User: My target is a bacterial polymerase nucleotidyl transferase domain-containing protein, possibly just one domain of it.

Target sequence: MMTKTFVLNFLSSHKQLLKEKYDVEKIGLFGSYATDNQKESSDIDIIVQMPSDFDKYYDLKEFLETKLEKRVDLGLEKNLRKLIENKVKNEIIYV

Starting 83-residue minibinder: SSLLEVGRRIAERAFRQAPGDEELRRKARGFLEAMRILQEKARRGTLTRQNRRMIDFVLEEGPKNPIEVIELMSNAPEEIRRQ

A model of the two together, with the target as the first chain:
Amino acid sequence: MMTKTFVLNFLSSHKQLLKEKYDVEKIGLFGSYATDNQKESSDIDIIVQMPSDFDKYYDLKEFLETKLEKRVDLGLEKNLRKLIENKVKNEIIYV
Amino acid sequence: SSLLEVGRRIAERAFRQAPGDEELRRKARGFLEAMRILQEKARRGTLTRQNRRMIDFVLEEGPKNPIEVIELMSNAPEEIRRQ
Repeated sequence: MMTKTFVLNFLSSHKQLLKEKYDVEKIGLFGSYATDNQKESSDIDIIVQMPSDFDKYYDLKEFLETKLEKRVDLGLEKNLRKLIENKVKNEIIYV
Repeated sequence: SSLLEVGRRIAERAFRQAPGDEELRRKARGFLEAMRILQEKARRGTLTRQNRRMIDFVLEEGPKNPIEVIELMSNAPEEIRRQ
């Protein structure tokens, strides 16, 4: 089963590529994978600081889903602040 | 449901998540215009491959991440018209 450690190592090892190819400045893991409460059917919740560019966002989402072989719920950090006021912010693990 | 009707529901969900956010409401107008244009192109049979990527994205992600969808699609009308 896909684990928190595997996802974090993947994101960390690809950080430079993500910056160069998709203009990603920050990337982190949250949700069920970050708290080790994921099921096989769980989407991987990833937050990213990047430009609001549809093509780059969509291409990044597809890259992550292809490499991780799981559905990825990709959120923009600037928008997540509005949602996180109802969630625990210290559950985000940035790499 | 029509693409524009789907877009209105997404916008309403986003507004509930961020009430009183005037920037989001402004972006939602661009997003809804994009939906109107895509619906018209679908009716005329002129959707491009990139237009279909946008539609698939809106349908898949809109219910889950309405604010992200609005944000990413708010400036799309100019791009869609060029295509």

What is the binding site like?

Reply: All structures and binding outcomes here are predicted, not measured. The site centres on a hydrophobic patch of target F54, Y57, Y58 and L76, bordered by S52, N79, acidic D53, D55, D59 and D73, and basic R71 and K78. The binder covers it mainly with helices 3 and 4. Each variant is compared with the parent sequence, the best design up to that point.

User: Is the F57Y, E61I, L72Y variant a stronger or weaker binder than the start?

Reply: Weaker, by prediction. Binder F57 and L72 originally rest on the hydrophobic patch, while E61 pairs with target K61. The variant has no reliable pose, but added hydroxyls and the lost charge may fit poorly. The start remains the parent sequence.

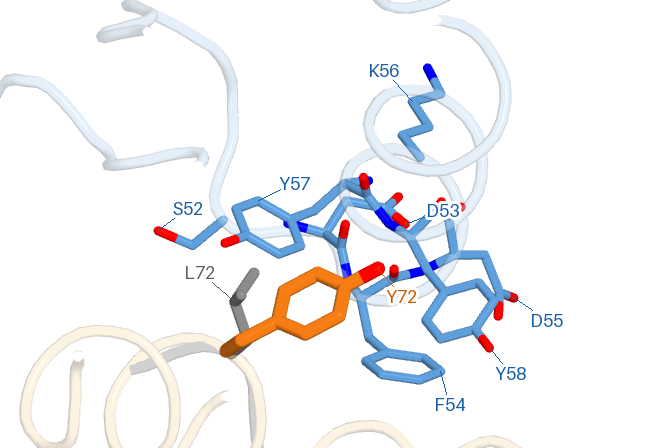
L72Y is overlaid on the earlier pose near target S52, F54 and Y57, with the old side chain gray, the new one orange and target residues blue. These views use one predicted model apiece and draw its polar contacts as dashes; only those that persist from model to model count as bonds in the text.

User: Is this binder improved by E68Y and L72S?

Reply: It appears not; predicted binding worsens sharply. In the parent's helix 4, E68 hydrogen-bonds to the backbone of target L76, and L72 lies against target S52, Y57 and L76. The variant cannot be placed confidently; serine may be too small and polar, or tyrosine too bulky.

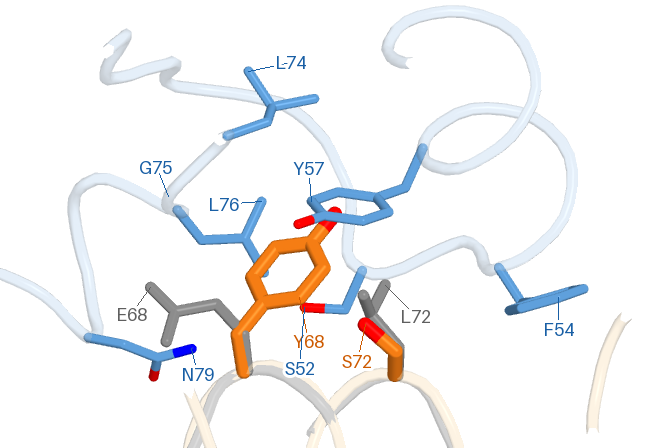
E68Y and L72S are overlaid on the earlier pose beside target Y57, G75 and L76.

User: Choose one label for M54Y, N65D and L72F: beneficial, detrimental, or neutral.

Reply: Detrimental, with a large predicted loss. Binder M54 normally touches target F54, loop residue N65 hydrogen-bonds to target D73, and L72 sits on the patch. Two new rings might crowd the interface, though no dependable pose shows this.

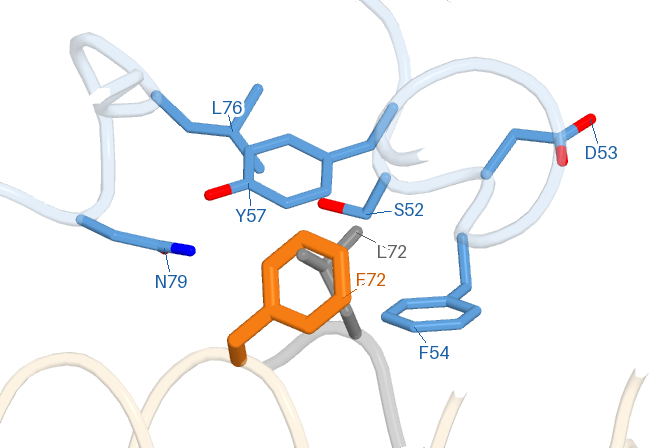
L72F is shown among target S52, F54, Y57 and L76.

User: Should I expect R53I and E61D to boost binding?

Reply: No, expect a decline. In helix 3, binder R53 leans on target Y58 and pairs with D59, while binder E61 reaches target K61. The new arrangement is uncertain, but isoleucine cannot form a salt bridge and aspartate has less reach, so either could contribute.

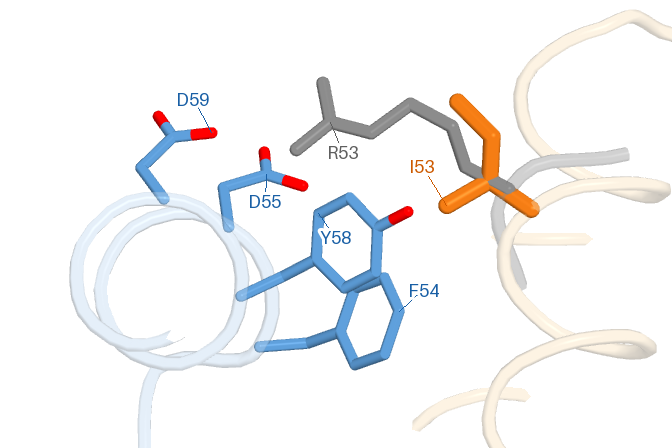
R53I appears beside target D55, Y58 and D59.

User: Does the F57D, K64I, E68Y variant bind more strongly or more weakly than the parent sequence?

Reply: Far more weakly, in a prediction that yields no trustworthy pose. Binder F57 ordinarily nestles among target F54, Y57 and Y58, where a charge is probably costly. The mutations also remove the lysine that pairs with target D43 and the glutamate that bonds to target L76.

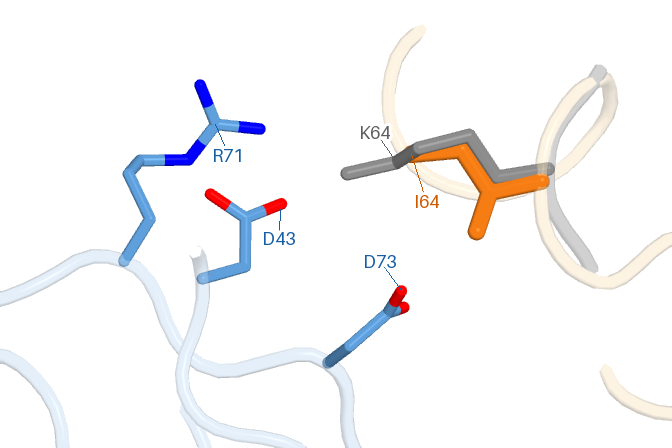
K64I is overlaid on the earlier pose near target D43, R71 and D73.

User: Do R53K, I67L and L72F improve the binder?

Reply: It appears not; modelled binding falls steeply and the placement becomes unreliable. In the parent, R53 meets target Y58 and D59, I67 meets target N79, and L72 meets the patch. Each mutation preserves charge or hydrophobicity, suggesting that shape matters at one or more of these positions.

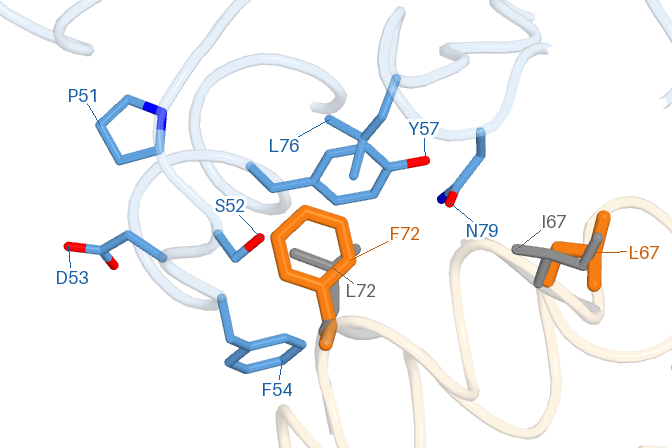
L72F and I67L are shown with target F54, Y57, L76 and N79.

User: Are F57P, E61Y and L72F together beneficial, detrimental, or neutral?

Reply: Predicted to be strongly detrimental. The binder gives up F57's aromatic packing, E61's salt bridge and L72's fit against the patch. Proline may also distort helix 3, although no clear pose emerges to separate these effects.

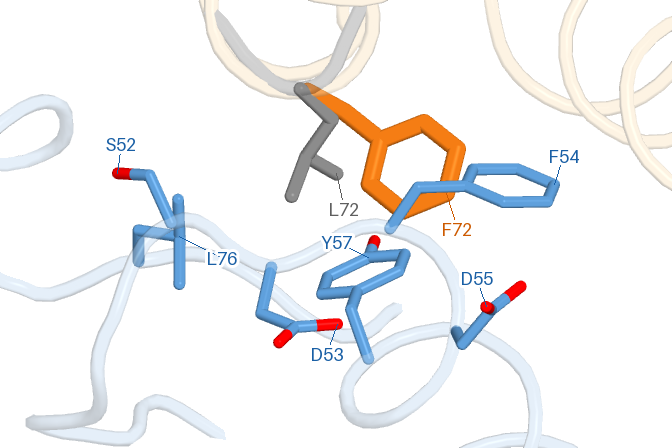
L72F is overlaid on the earlier pose near target S52, F54, Y57 and L76.

User: Should I expect a boost from I67D and E79K?

Reply: Yes, a large boost is predicted. Binder E79, in helix 5, sits near the like charge of target D55; lysine instead forms salt bridges with target D53 and D55. Binder D67 only grazes target N79, where isoleucine rests against it.

Elsewhere, binder R53 gains a bridge to target D55, while binder E61 and N65 lose their links to target K61 and D73. Turning repulsion into attraction is a plausible explanation, but neither mutation is tested alone. This variant becomes the parent sequence.

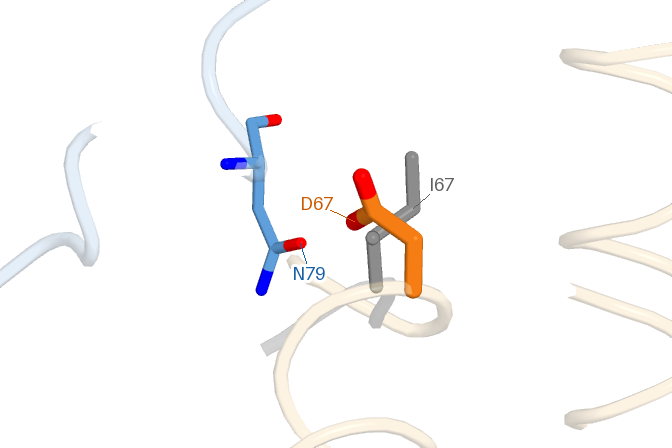
I67D is shown next to target N79.

User: Is the R53P, E68G variant stronger or weaker than this new parent?

Reply: Weaker, as modelled. Binder P53 still touches target F54 and Y58 but lacks arginine's bridges to D55 and D59. Binder G68 loses the hydrogen bond to target L76, and binder F57 leaves target Y58. Both replacements may also destabilize their helices.

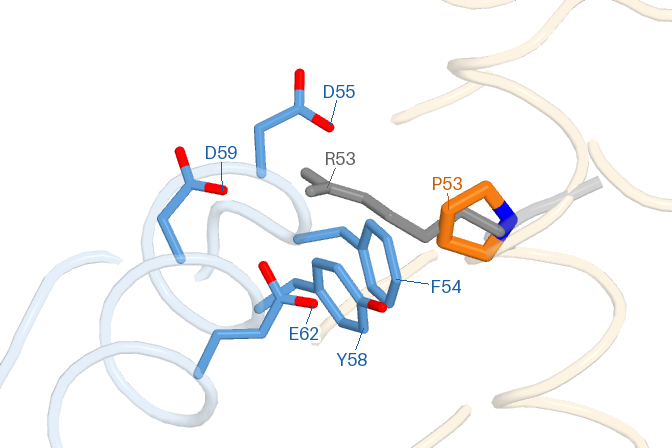
R53P appears with target F54, D55, Y58 and D59.

User: Is the binder improved by E71Y and L72K?

Reply: It appears not; computed binding is much worse. Binder E71 normally hydrogen-bonds to target S52 and pairs with K78. With no credible pose, the likely costs are losing that charge pair and pushing lysine against the hydrophobic patch.

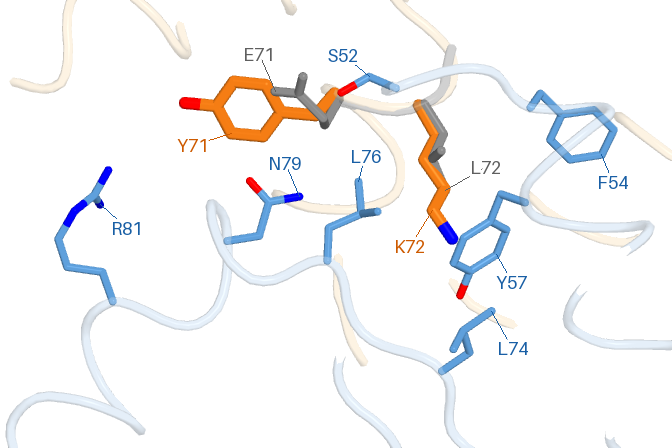
L72K and E71Y are overlaid on the earlier pose beside target S52, Y57, L76 and N79.

User: Which label suits D67S with E71V: beneficial, detrimental, or neutral?

Reply: Detrimental, by a wide predicted margin. Binder D67 hardly reaches the target, whereas E71 engages target S52, L76, K78 and N79. Short, uncharged valine therefore seems the likelier cause, though the variant's own contacts are unresolved.

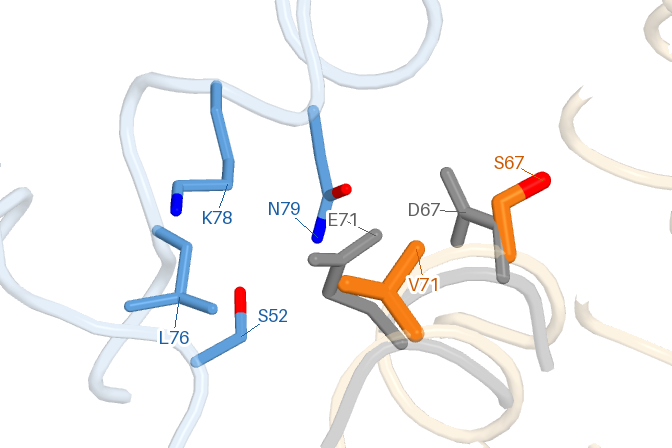
E71V and D67S are shown near target S52, L76, K78 and N79.

User: Should I expect E61K, E68L and A76Q to boost binding?

Reply: Yes, a boost is expected. Binder position 61 trades repulsion from target D73 for a salt bridge with it. Binder L68 exchanges a hydrogen bond for hydrophobic contact with target Y57 and L76, and Q76 in helix 5 reaches target F54, where alanine has no steady contact. Target F54 also gains binder L72 as a partner while losing M73. Any of the mutations may contribute, and all three enter the parent sequence.

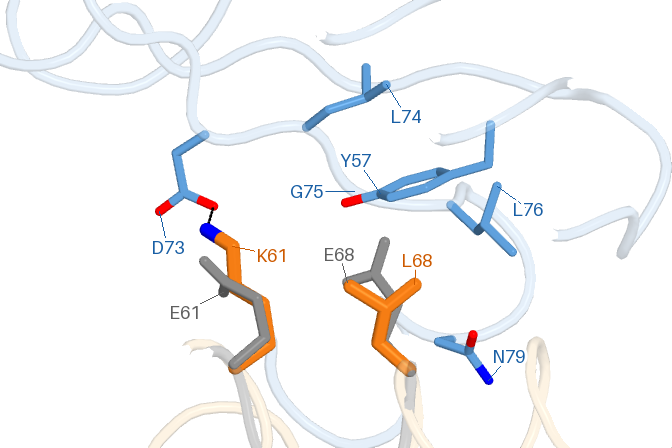
E68L and E61K appear beside target Y57, D73 and L76.

User: Is the M54V, E71L, M73Q variant a stronger or weaker binder than that?

Reply: Much weaker, according to the prediction. The binder shifts: its position 71 leaves target S52 and K78 for F54, which binder V54 still touches, and Q73 bonds to target S52. Binder V69 and I70 gain contacts, but L68 comes off the patch. Losing the glutamate may free helix 4 to slip.

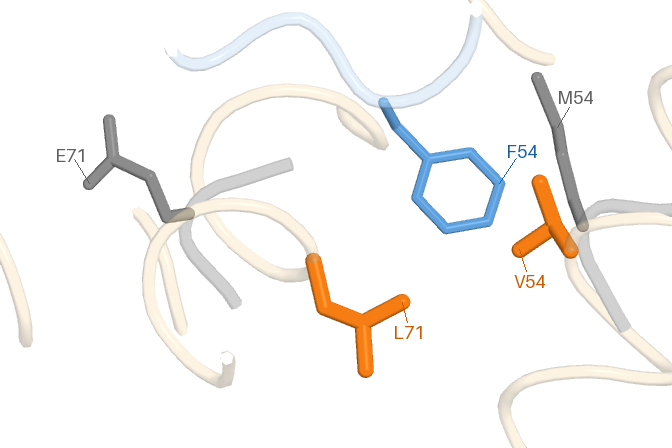
E71L and M54V are shown by target F54, with the old binder laid onto the new pose.

User: Do D21W, L24W and N75S make a better binder?

Reply: It appears not; predicted binding drops greatly. Binder loop residue D21 pairs with target K82, which L24 in helix 2 brushes, and neither tryptophan keeps a steady contact. Binder S75 skims target S52 as asparagine does, and M73 regains target F54. These modest changes do not fully explain such a loss.

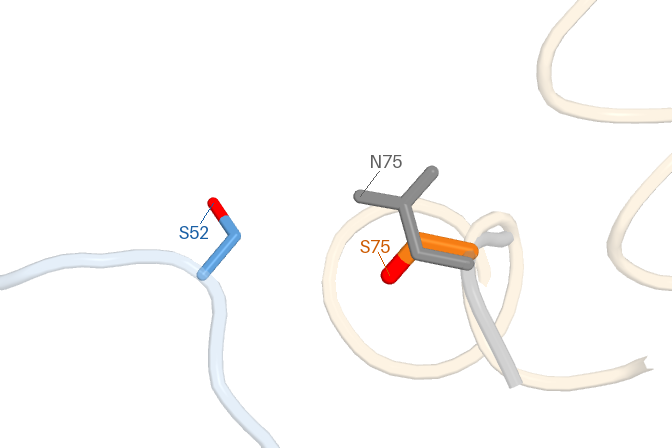
N75S is shown beside target S52.

User: Would you label D67S, L68N and L72F beneficial, detrimental, or neutral?

Reply: Detrimental, and heavily so in the model. Binder N68 bonds to the backbone of target L76 instead of packing, F72 lacks leucine's contacts with target F54 and Y57, and S67 has no lasting partner. The pose moves, and binder E71 loses its hydrogen bond to target S52. Poorer coverage of the patch is a likely reason.

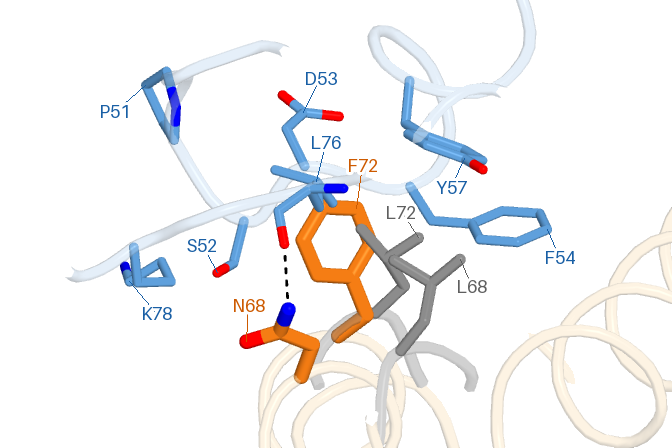
L72F and L68N appear among target S52, F54, Y57 and L76.

User: Should I expect A18R, R53K and L72Y to strengthen binding?

Reply: No, expect a steep decline. Binder loop residue A18 lies against target K82, where arginine could be repelled. Binder R53 and L72 both contact the aromatic patch, and their replacements may fit less well. No convincing pose is available to check this.

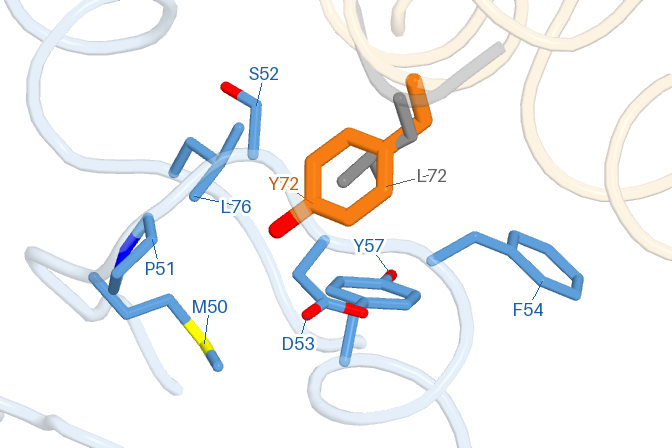
L72Y is shown with target S52, F54, Y57 and L76.

User: Is the R53W, K61R, D67E variant stronger or weaker than the parent sequence?

Reply: Predicted to be weaker. Binder W53 keeps target Y58 but loses F54 and the bridge to D59. Binder R61 still pairs with target D73 and adds a bond to the V72 backbone, yet approaches the target's positive K61. Binder E67 settles against target N79. The less favorable charge pairing may outweigh the added contacts.

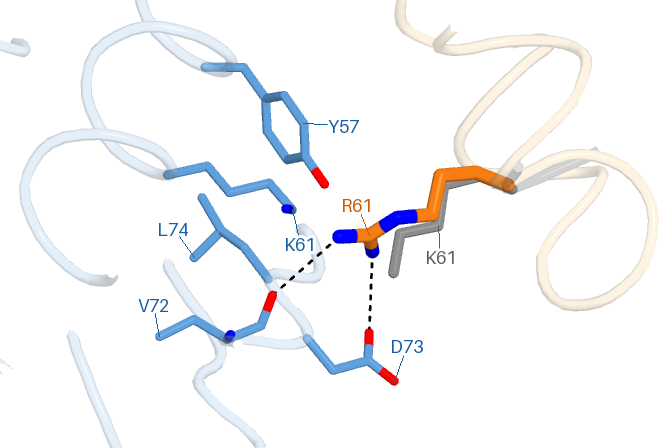
K61R appears near target K61, V72 and D73.

User: Is this binder improved by N65D, D67E and M73L?

Reply: It appears so; predicted binding improves, and the mutations are kept. The contacts do not explain why: before and after, binder position 65 has no steady partner, 67 only brushes target N79, and 73 only brushes target F54.

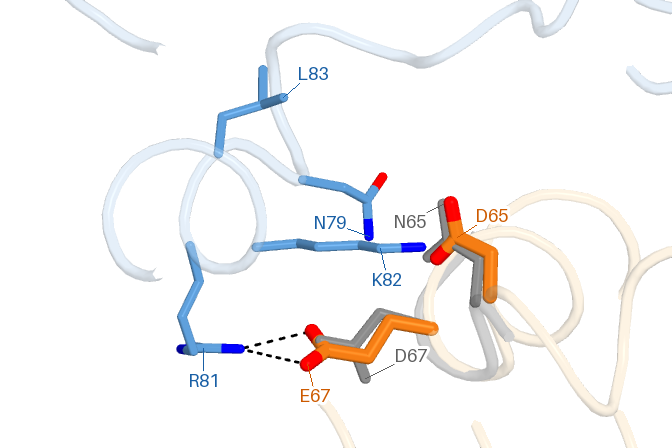
D67E and N65D are shown with target N79, R81 and K82.

User: Which design is best overall?

Reply: That last variant, predicted to bind far better than the start, with a confidently modelled interface. It carries E61K, N65D, I67E, E68L, M73L, A76Q and E79K.

Final sequence: SSLLEVGRRIAERAFRQAPGDEELRRKARGFLEAMRILQEKARRGTLTRQNRRMIDFVLEKGPKDPELVIELLSNQPEKIRRQ

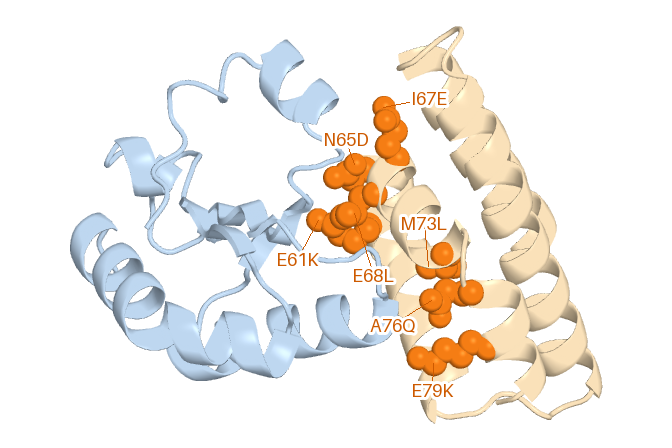
The final complex shows the target in pale blue and the binder in pale orange, with side chains that differ from the start as orange spheres.

User: What does this target want from a binder?

Reply: The predictions favor a closely fitted hydrophobic centre: binder M54, aromatic F57, and leucines at 68 and 72 covering target F54, Y57, Y58 and L76, with binder Q76 at the edge. Around it they favor complementary charges: binder R53 and K79 facing the acidic area around target D55 and D59, binder K61 facing target D73, binder E60 facing target R71, and binder E71 holding target S52 and K78.

Because the mutations come in groups, single-position lessons remain inferences. Still, every variant replacing binder R53, F57, E71 or L72 fares worse. The predictions argue against aromatic or polar residues at 72, uncharged ones at 71, proline or glycine in the contact helices, and acidic side chains facing the target's aspartates.